Binding a phenylalanine-rich face of cubilin

An exposed phenylalanine sits on a strand of the target, a CUB domain of human cubilin, with two more on the same face. A 67-residue minibinder lays its first and third helices across them. All structures and changes in binding here come from computation, not experiment.

Target sequence: CNRDYHKAFGNLRSPGWPDNYDNDKDCTVTLTAPQNHTISLFFHSLGIENSVECRNDFLEVRNGSNSNSPLLGKYCGTLLPNPVFSQNNELYLRFKSDSVTSDRGYEIIWTSS

Starting binder: MSEYERLFLKFLRAMERYVDRSPDKKKAAEARKMISKGREMIRKGKSVQEISRYLTKLAIFVERNLQ

Computed backbone of the complex, before any changes:
Amino acid sequence: CNRDYHKAFGNLRSPGWPDNYDNDKDCTVTLTAPQNHTISLFFHSLGIENSVECRNDFLEVRNGSNSNSPLLGKYCGTLLPNPVFSQNNELYLRFKSDSVTSDRGYEIIWTSS
Amino acid sequence: MSEYERLFLKFLRAMERYVDRSPDKKKAAEARKMISKGREMIRKGKSVQEISRYLTKLAIFVERNLQ
Repeated sequence: CNRDYHKAFGNLRSPGWPDNYDNDKDCTVTLTAPQNHTISLFFHSLGIENSVECRNDFLEVRNGSNSNSPLLGKYCGTLLPNPVFSQNNELYLRFKSDSVTSDRGYEIIWTSS
Repeated sequence: MSEYERLFLKFLRAMERYVDRSPDKKKAAEARKMISKGREMIRKGKSVQEISRYLTKLAIFVERNLQ
């Protein structure tokens, strides 16, 4: 469930989508746009187990290519976030689920320009 | 203007370029109407959430119909 994308457009879906995501996932995605482009994420669907500070299940998005990159947002629950915009041509996403309780997951449309 | 407003306008300009290259004139015309409405929502000062939901709809339309 770890993937690297080099497209101009695409969609990202939680594992098992449109069914509920499985427990005990830790999946990473990197998006790489052409040089001098930036990336936009638009949330079409979000259903991730809610928890204090999204400690249990979450989707995190970072401005760069790895887990050390600056955090842009960390998401759980069902309220659709505002779009996320990268500063450069790379974004890093990490979806983590714990051992219990799942929900529908996510569908994100991403574009670069 | 706000940082979101600037980013929304940048997104809309990028969508115009993609739409202008599309061979499907009917769907491109529909996308142009959506782009125009997006600009109007920004100009009228609609909330970030309202604009975001609309621009998500546009992004989905372009991704699915103007590939």

Target residues are marked "target"; all others belong to the binder. The three phenylalanines are target F42, F9 and F85. Each trial modifies the reference, the best design so far, beginning with the starting binder.

Trial 1. Could you say whether L7K, A14V and E63M together favour binding?

Result: Yes, predicted binding improves greatly, and this becomes the reference. On helix 1, K7 keeps leucine's contact with target F85 and adds a hydrogen bond to target T38, as suits a long carbon chain with a polar tip. V14 only grazes the target. On helix 3, M63 lies along target F9, G10 and N11, where an uncharged chain may fit better than glutamate. The credit cannot be divided among the three.

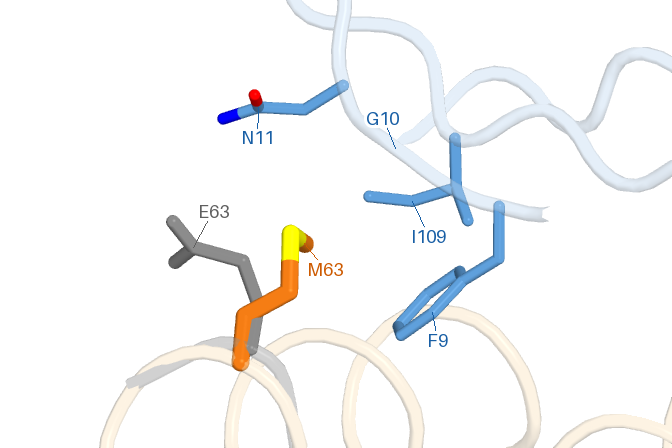
E63M by target F9, G10, N11 and I109, with the old binder overlaid on the new pose (old side chain gray, new orange, target blue). Dashes in these pictures mark polar contacts in a single prediction; the text follows the consensus of the predictions, so the two can differ.

Trial 2. Could Y4W, F8L and K57Q weaken the interaction?

Result: Yes, it is predicted to weaken sharply. W4 still meets target P83 and F85, L8 still meets target F42, and Q57 gives up only a faint contact. However, K7 and Q49 lose hydrogen bonds to target T38 and L80, so the resized side chains may unsettle their neighbours.

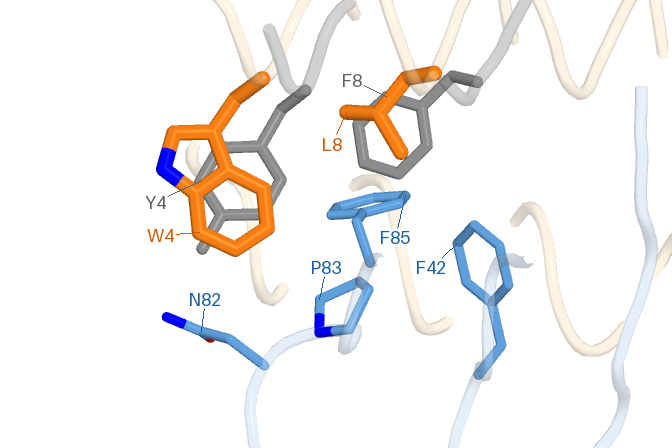
Y4W and F8L near target F42, P83 and F85.

Trial 3. True or false: F8D, F11V and I60W would cost some binding.

Result: True, and the predicted loss is large. In the reference, F8 and F11 cover target F42, and I60 meets target H44. The variant cannot be placed reliably, so its contacts are unknown. Trading two rings for an acid and a small side chain plausibly erodes the hydrophobic centre.

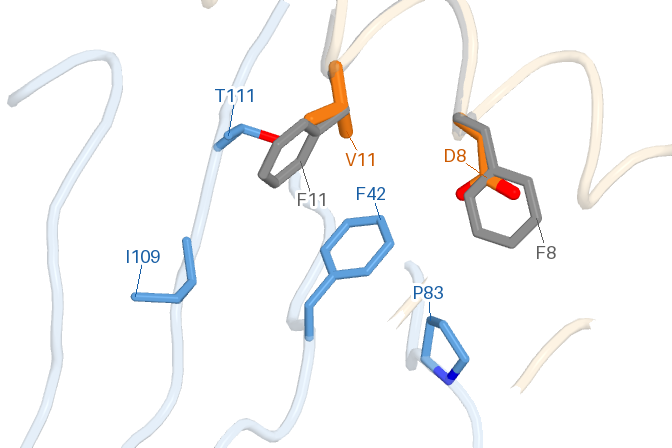
F11V and F8D, overlaid on the earlier pose, by target F42, I109 and T111.

Trial 4. Are E3Y, V48L and S52W a favourable combination?

Result: No, they are predicted to be strongly unfavourable. Y3 gains contact with target F85, and W52 spreads from target P83 onto target F42, L80 and P81. Yet L48 loosens from target N82 and P83, and Q49 loses its hydrogen bonds to that loop. The added bulk may wedge helix 3 away.

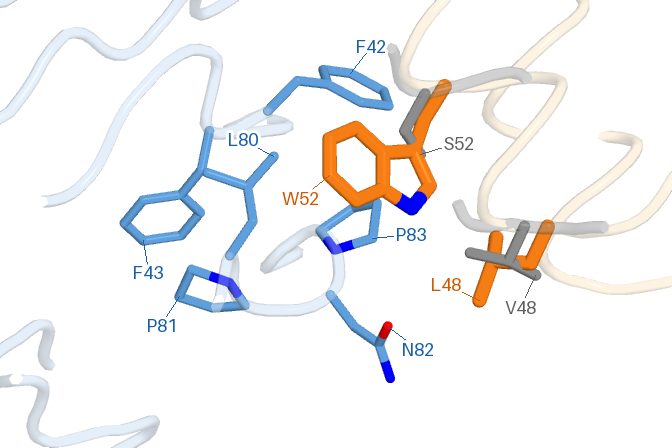
S52W and V48L by target F42 and L80 to P83.

Trial 5. Could F11E, M15S and Y18F weaken binding?

Result: Yes, modelled binding falls steeply. E11 hydrogen-bonds to target S40 and T111 but leaves target I109. S15 no longer reaches target F9, though F18 does, and K7 loses its bond to target T38. The new bonds may not repay burying a charge beside target F42.

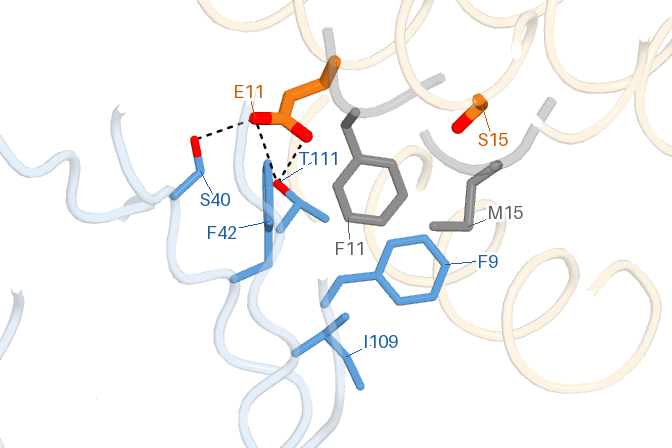
F11E and M15S among target F9, S40, F42 and T111.

Trial 6. True or false: I60L would sacrifice binding.

Result: False; predicted binding improves, and I60L joins the reference. This helix 3 position keeps target H44 and adds target I109. Leucine is the same size as isoleucine but branches farther out, which probably fits better here.

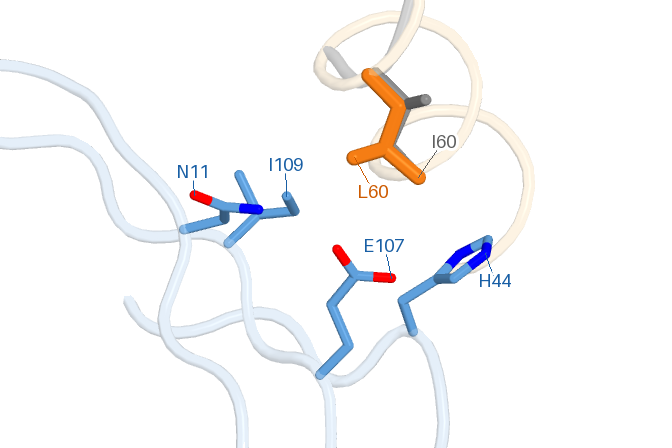
I60L beside target H44 and I109.

Trial 7. Would you call E3L, L9Y and T56I favourable?

Result: Yes, computed binding improves, and all three enter the reference. L3 rests on target F85, which glutamate only brushed, while Y9 makes no lasting contact. I56 gives up threonine's hydrogen bond to target H44 but stays against target F42, H44 and I109. Greater hydrophobic coverage is a plausible explanation, though no substitution is isolated.

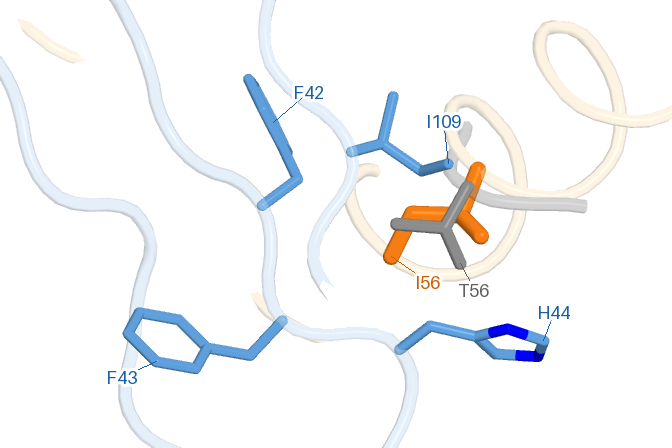
T56I by target F42, H44 and I109.

Trial 8. Could Y18D weaken the interaction?

Result: Yes, it is expected to weaken. Both residues touch target F9 from helix 1, but a short acid is probably a poorer partner for that ring. A59 and V62 also lose contact with it.

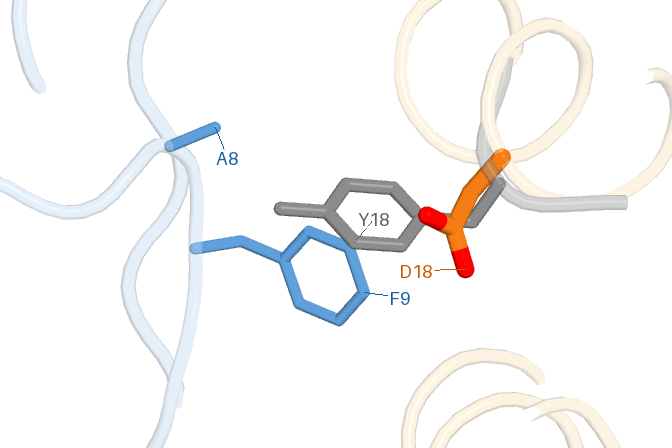
Y18D next to target A8 and F9.

Trial 9. True or false: K7R, Y18W and S52T would reduce binding.

Result: True, predicted binding drops greatly. R7 exchanges the hydrogen bond to target T38 for bonds to target S40 and the backbone of target I39 and S86. W18 keeps target F9, and T52 adds target P83. These contacts do not readily explain the loss.

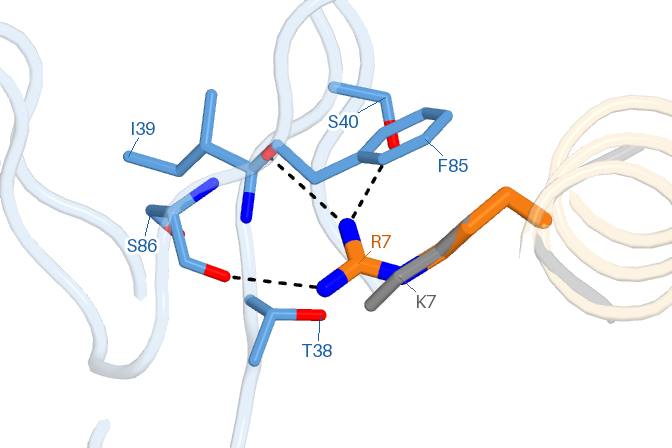
K7R among target T38, I39, S40, F85 and S86.

Trial 10. Do Y4I, K7V and K10Y favour binding?

Result: No, the prediction is far worse. I4 and V7 still touch target F85, but I4 loses target N82 and P83. Both lysines' hydrogen bonds to target T38 disappear, as does K10's to target S113, suggesting that helix 1 loses useful polar anchoring.

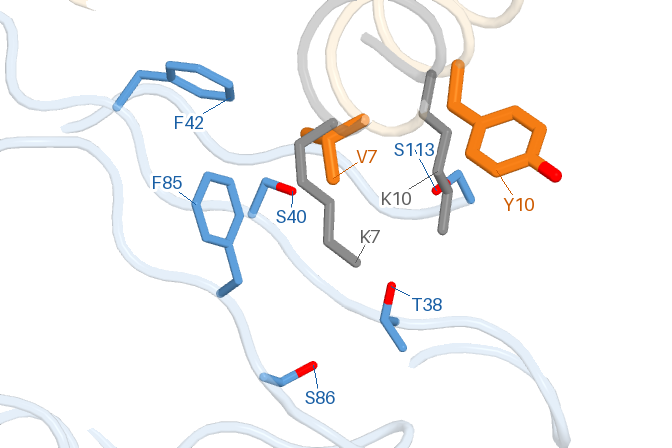
K7V and K10Y near target T38, F85 and S113.

Trial 11. Might F11M, V14H and Q49W weaken binding?

Result: Yes, a large loss is predicted. M11 lets go of target I109, and H14 trades target T111 for target S112 and S113. W49 makes no stable contact where glutamine hydrogen-bonded to target P81 and N82. The new contacts apparently cannot compensate.

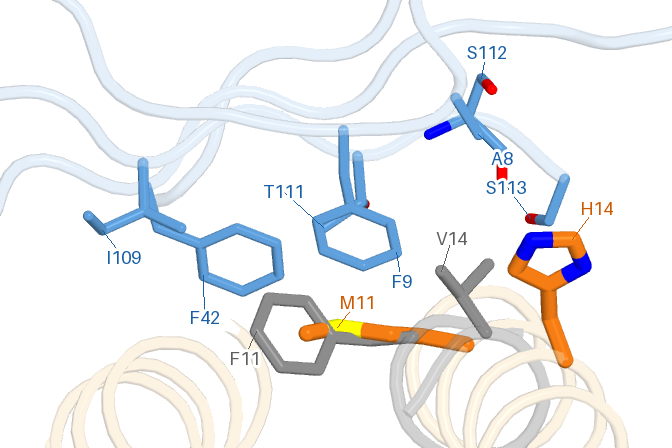
V14H and F11M by target F42, I109 and T111 to S113.

Trial 12. True or false: Y4H, F11S and M63L would cost binding.

Result: False; predicted binding is about the same, and the reference stands. H4 retains only target F85. S11 and L63 both lose target I109, but S11 still touches target F42 and hydrogen-bonds to target T111. A59 gains target I109 and L60 gains target H44, perhaps offsetting the losses. In this combination, position 11 needs no ring.

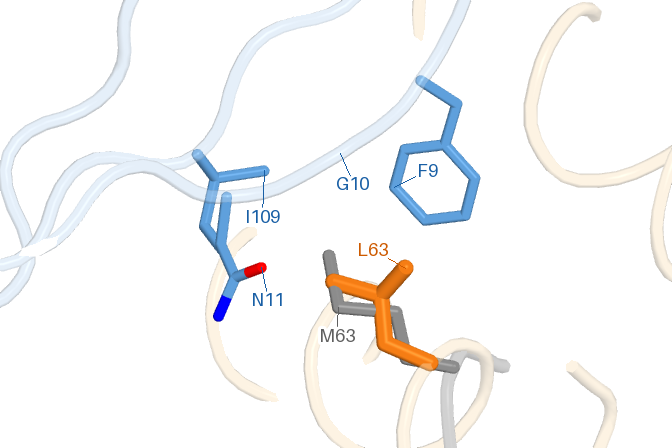
M63L by target F9, G10, N11 and I109.

Trial 13. Could you say whether K7F, Y18I and V62F are favourable?

Result: No, modelled binding is much weaker. F7 keeps target F85 but cannot hydrogen-bond to target T38. I18 leaves target F9, and F62 merely skims it despite being larger than valine. Both regions may contribute to the loss.

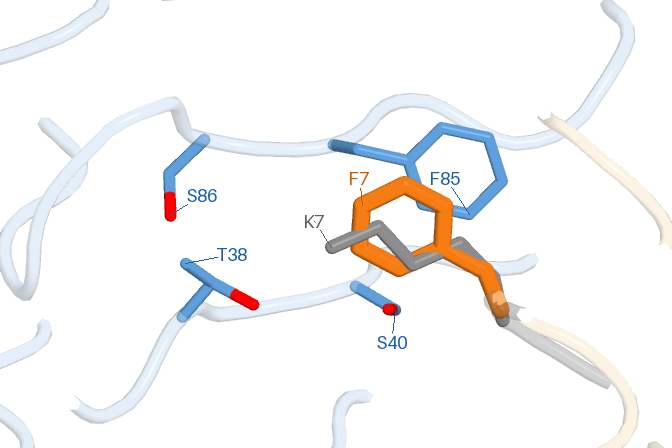
K7F near target T38 and F85.

Trial 14. Could V14N, R17S and V48E weaken the interaction?

Result: Yes, severely, according to the prediction. N14 only brushes target T111, S17 loses faint contacts with target S112 and S113, and E48 leaves target N82. Polar replacements seem unable to reproduce the valines' packing.

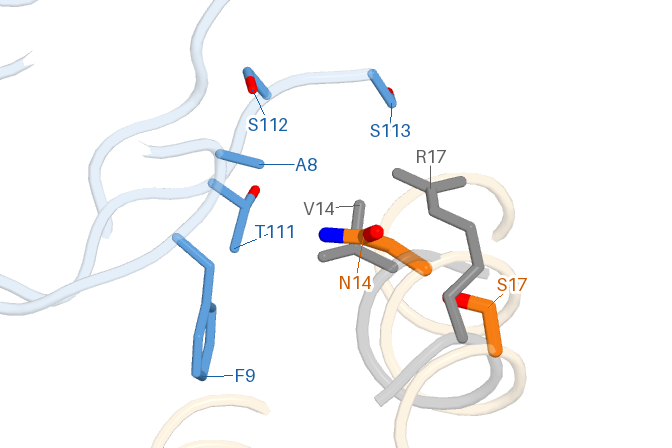
V14N and R17S by target A8 and T111 to S113.

Trial 15. True or false: Q49K would forfeit some binding.

Result: False; computed binding is similar, and the reference keeps Q49. Lysine preserves the hydrogen bond to target N82 and shifts the backbone bond from target P81 to target L80. Either long, flexible donor appears to suit this loop.

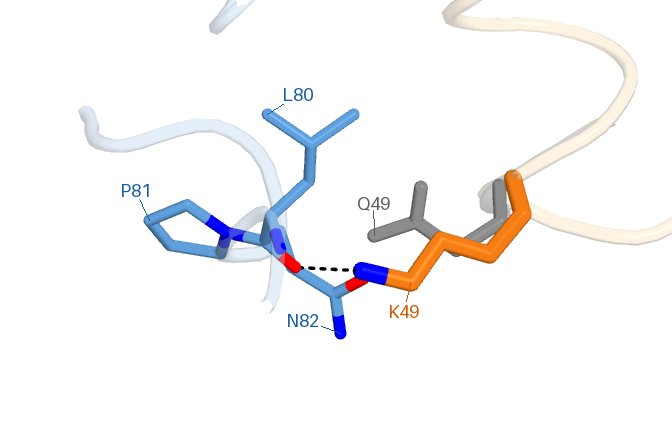
Q49K beside target L80, P81 and N82.

Trial 16. Is M15L a favourable substitution?

Result: No, predicted binding declines. Leucine still touches target F9, but Y4, K10 and V14 lose target N82, T38 and T111, respectively. A branched chain replacing flexible methionine may shift helix 1.

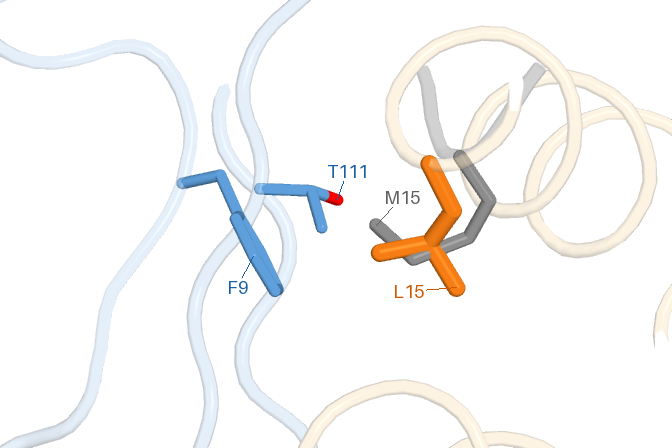
M15L near target F9 and T111.

Trial 17. Could K10R, I56A and A59E weaken binding?

Result: Yes, the expected loss is large. R10 holds target S113 but loses target T38, and A56 falls short of target F42. E59 hydrogen-bonds to the backbone of target G10 but puts a charge against target F9, which V62 no longer touches. Poorer cover of both rings may be responsible.

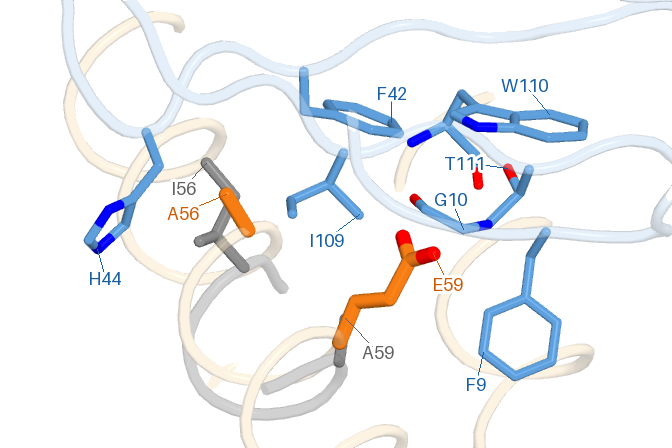
I56A and A59E among target F9, G10, F42, H44 and I109.

The best design overall comes from trial 7 and carries E3L, L7K, L9Y, A14V, T56I, I60L and E63M. It is predicted to bind far better than the start, with a confidently modelled interface.

Final binder: MSLYERKFYKFLRVMERYVDRSPDKKKAAEARKMISKGREMIRKGKSVQEISRYLIKLALFVMRNLQ

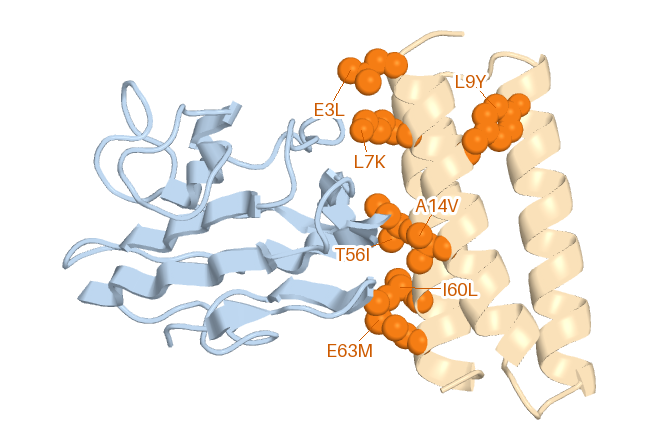
The final complex, with the target pale blue, the binder pale orange and side chains that differ from the start as orange spheres.

The predictions favour close hydrophobic cover of the three target rings: F8, F11 and I56 over target F42; M15, Y18, A59, V62 and M63 around target F9; and L3, Y4 and the stem of K7 on target F85. Single substitutions give the firmest preferences: leucine over isoleucine at 60, beside target I109, methionine over leucine at 15, and tyrosine over aspartate at 18. Positions 4, 11 and 63 show some latitude when changed together.

Around that centre, the predictions favour lysine at 7 reaching target T38, and glutamine or lysine at 49 reaching target N82. Combined substitutions argue, less directly, against acids at 8, 11, 48 and 59, extra bulk at 48, 49 and 52, and shortening position 56. A new hydrogen bond or a larger side chain is no assurance of better predicted binding, especially when it displaces existing contacts.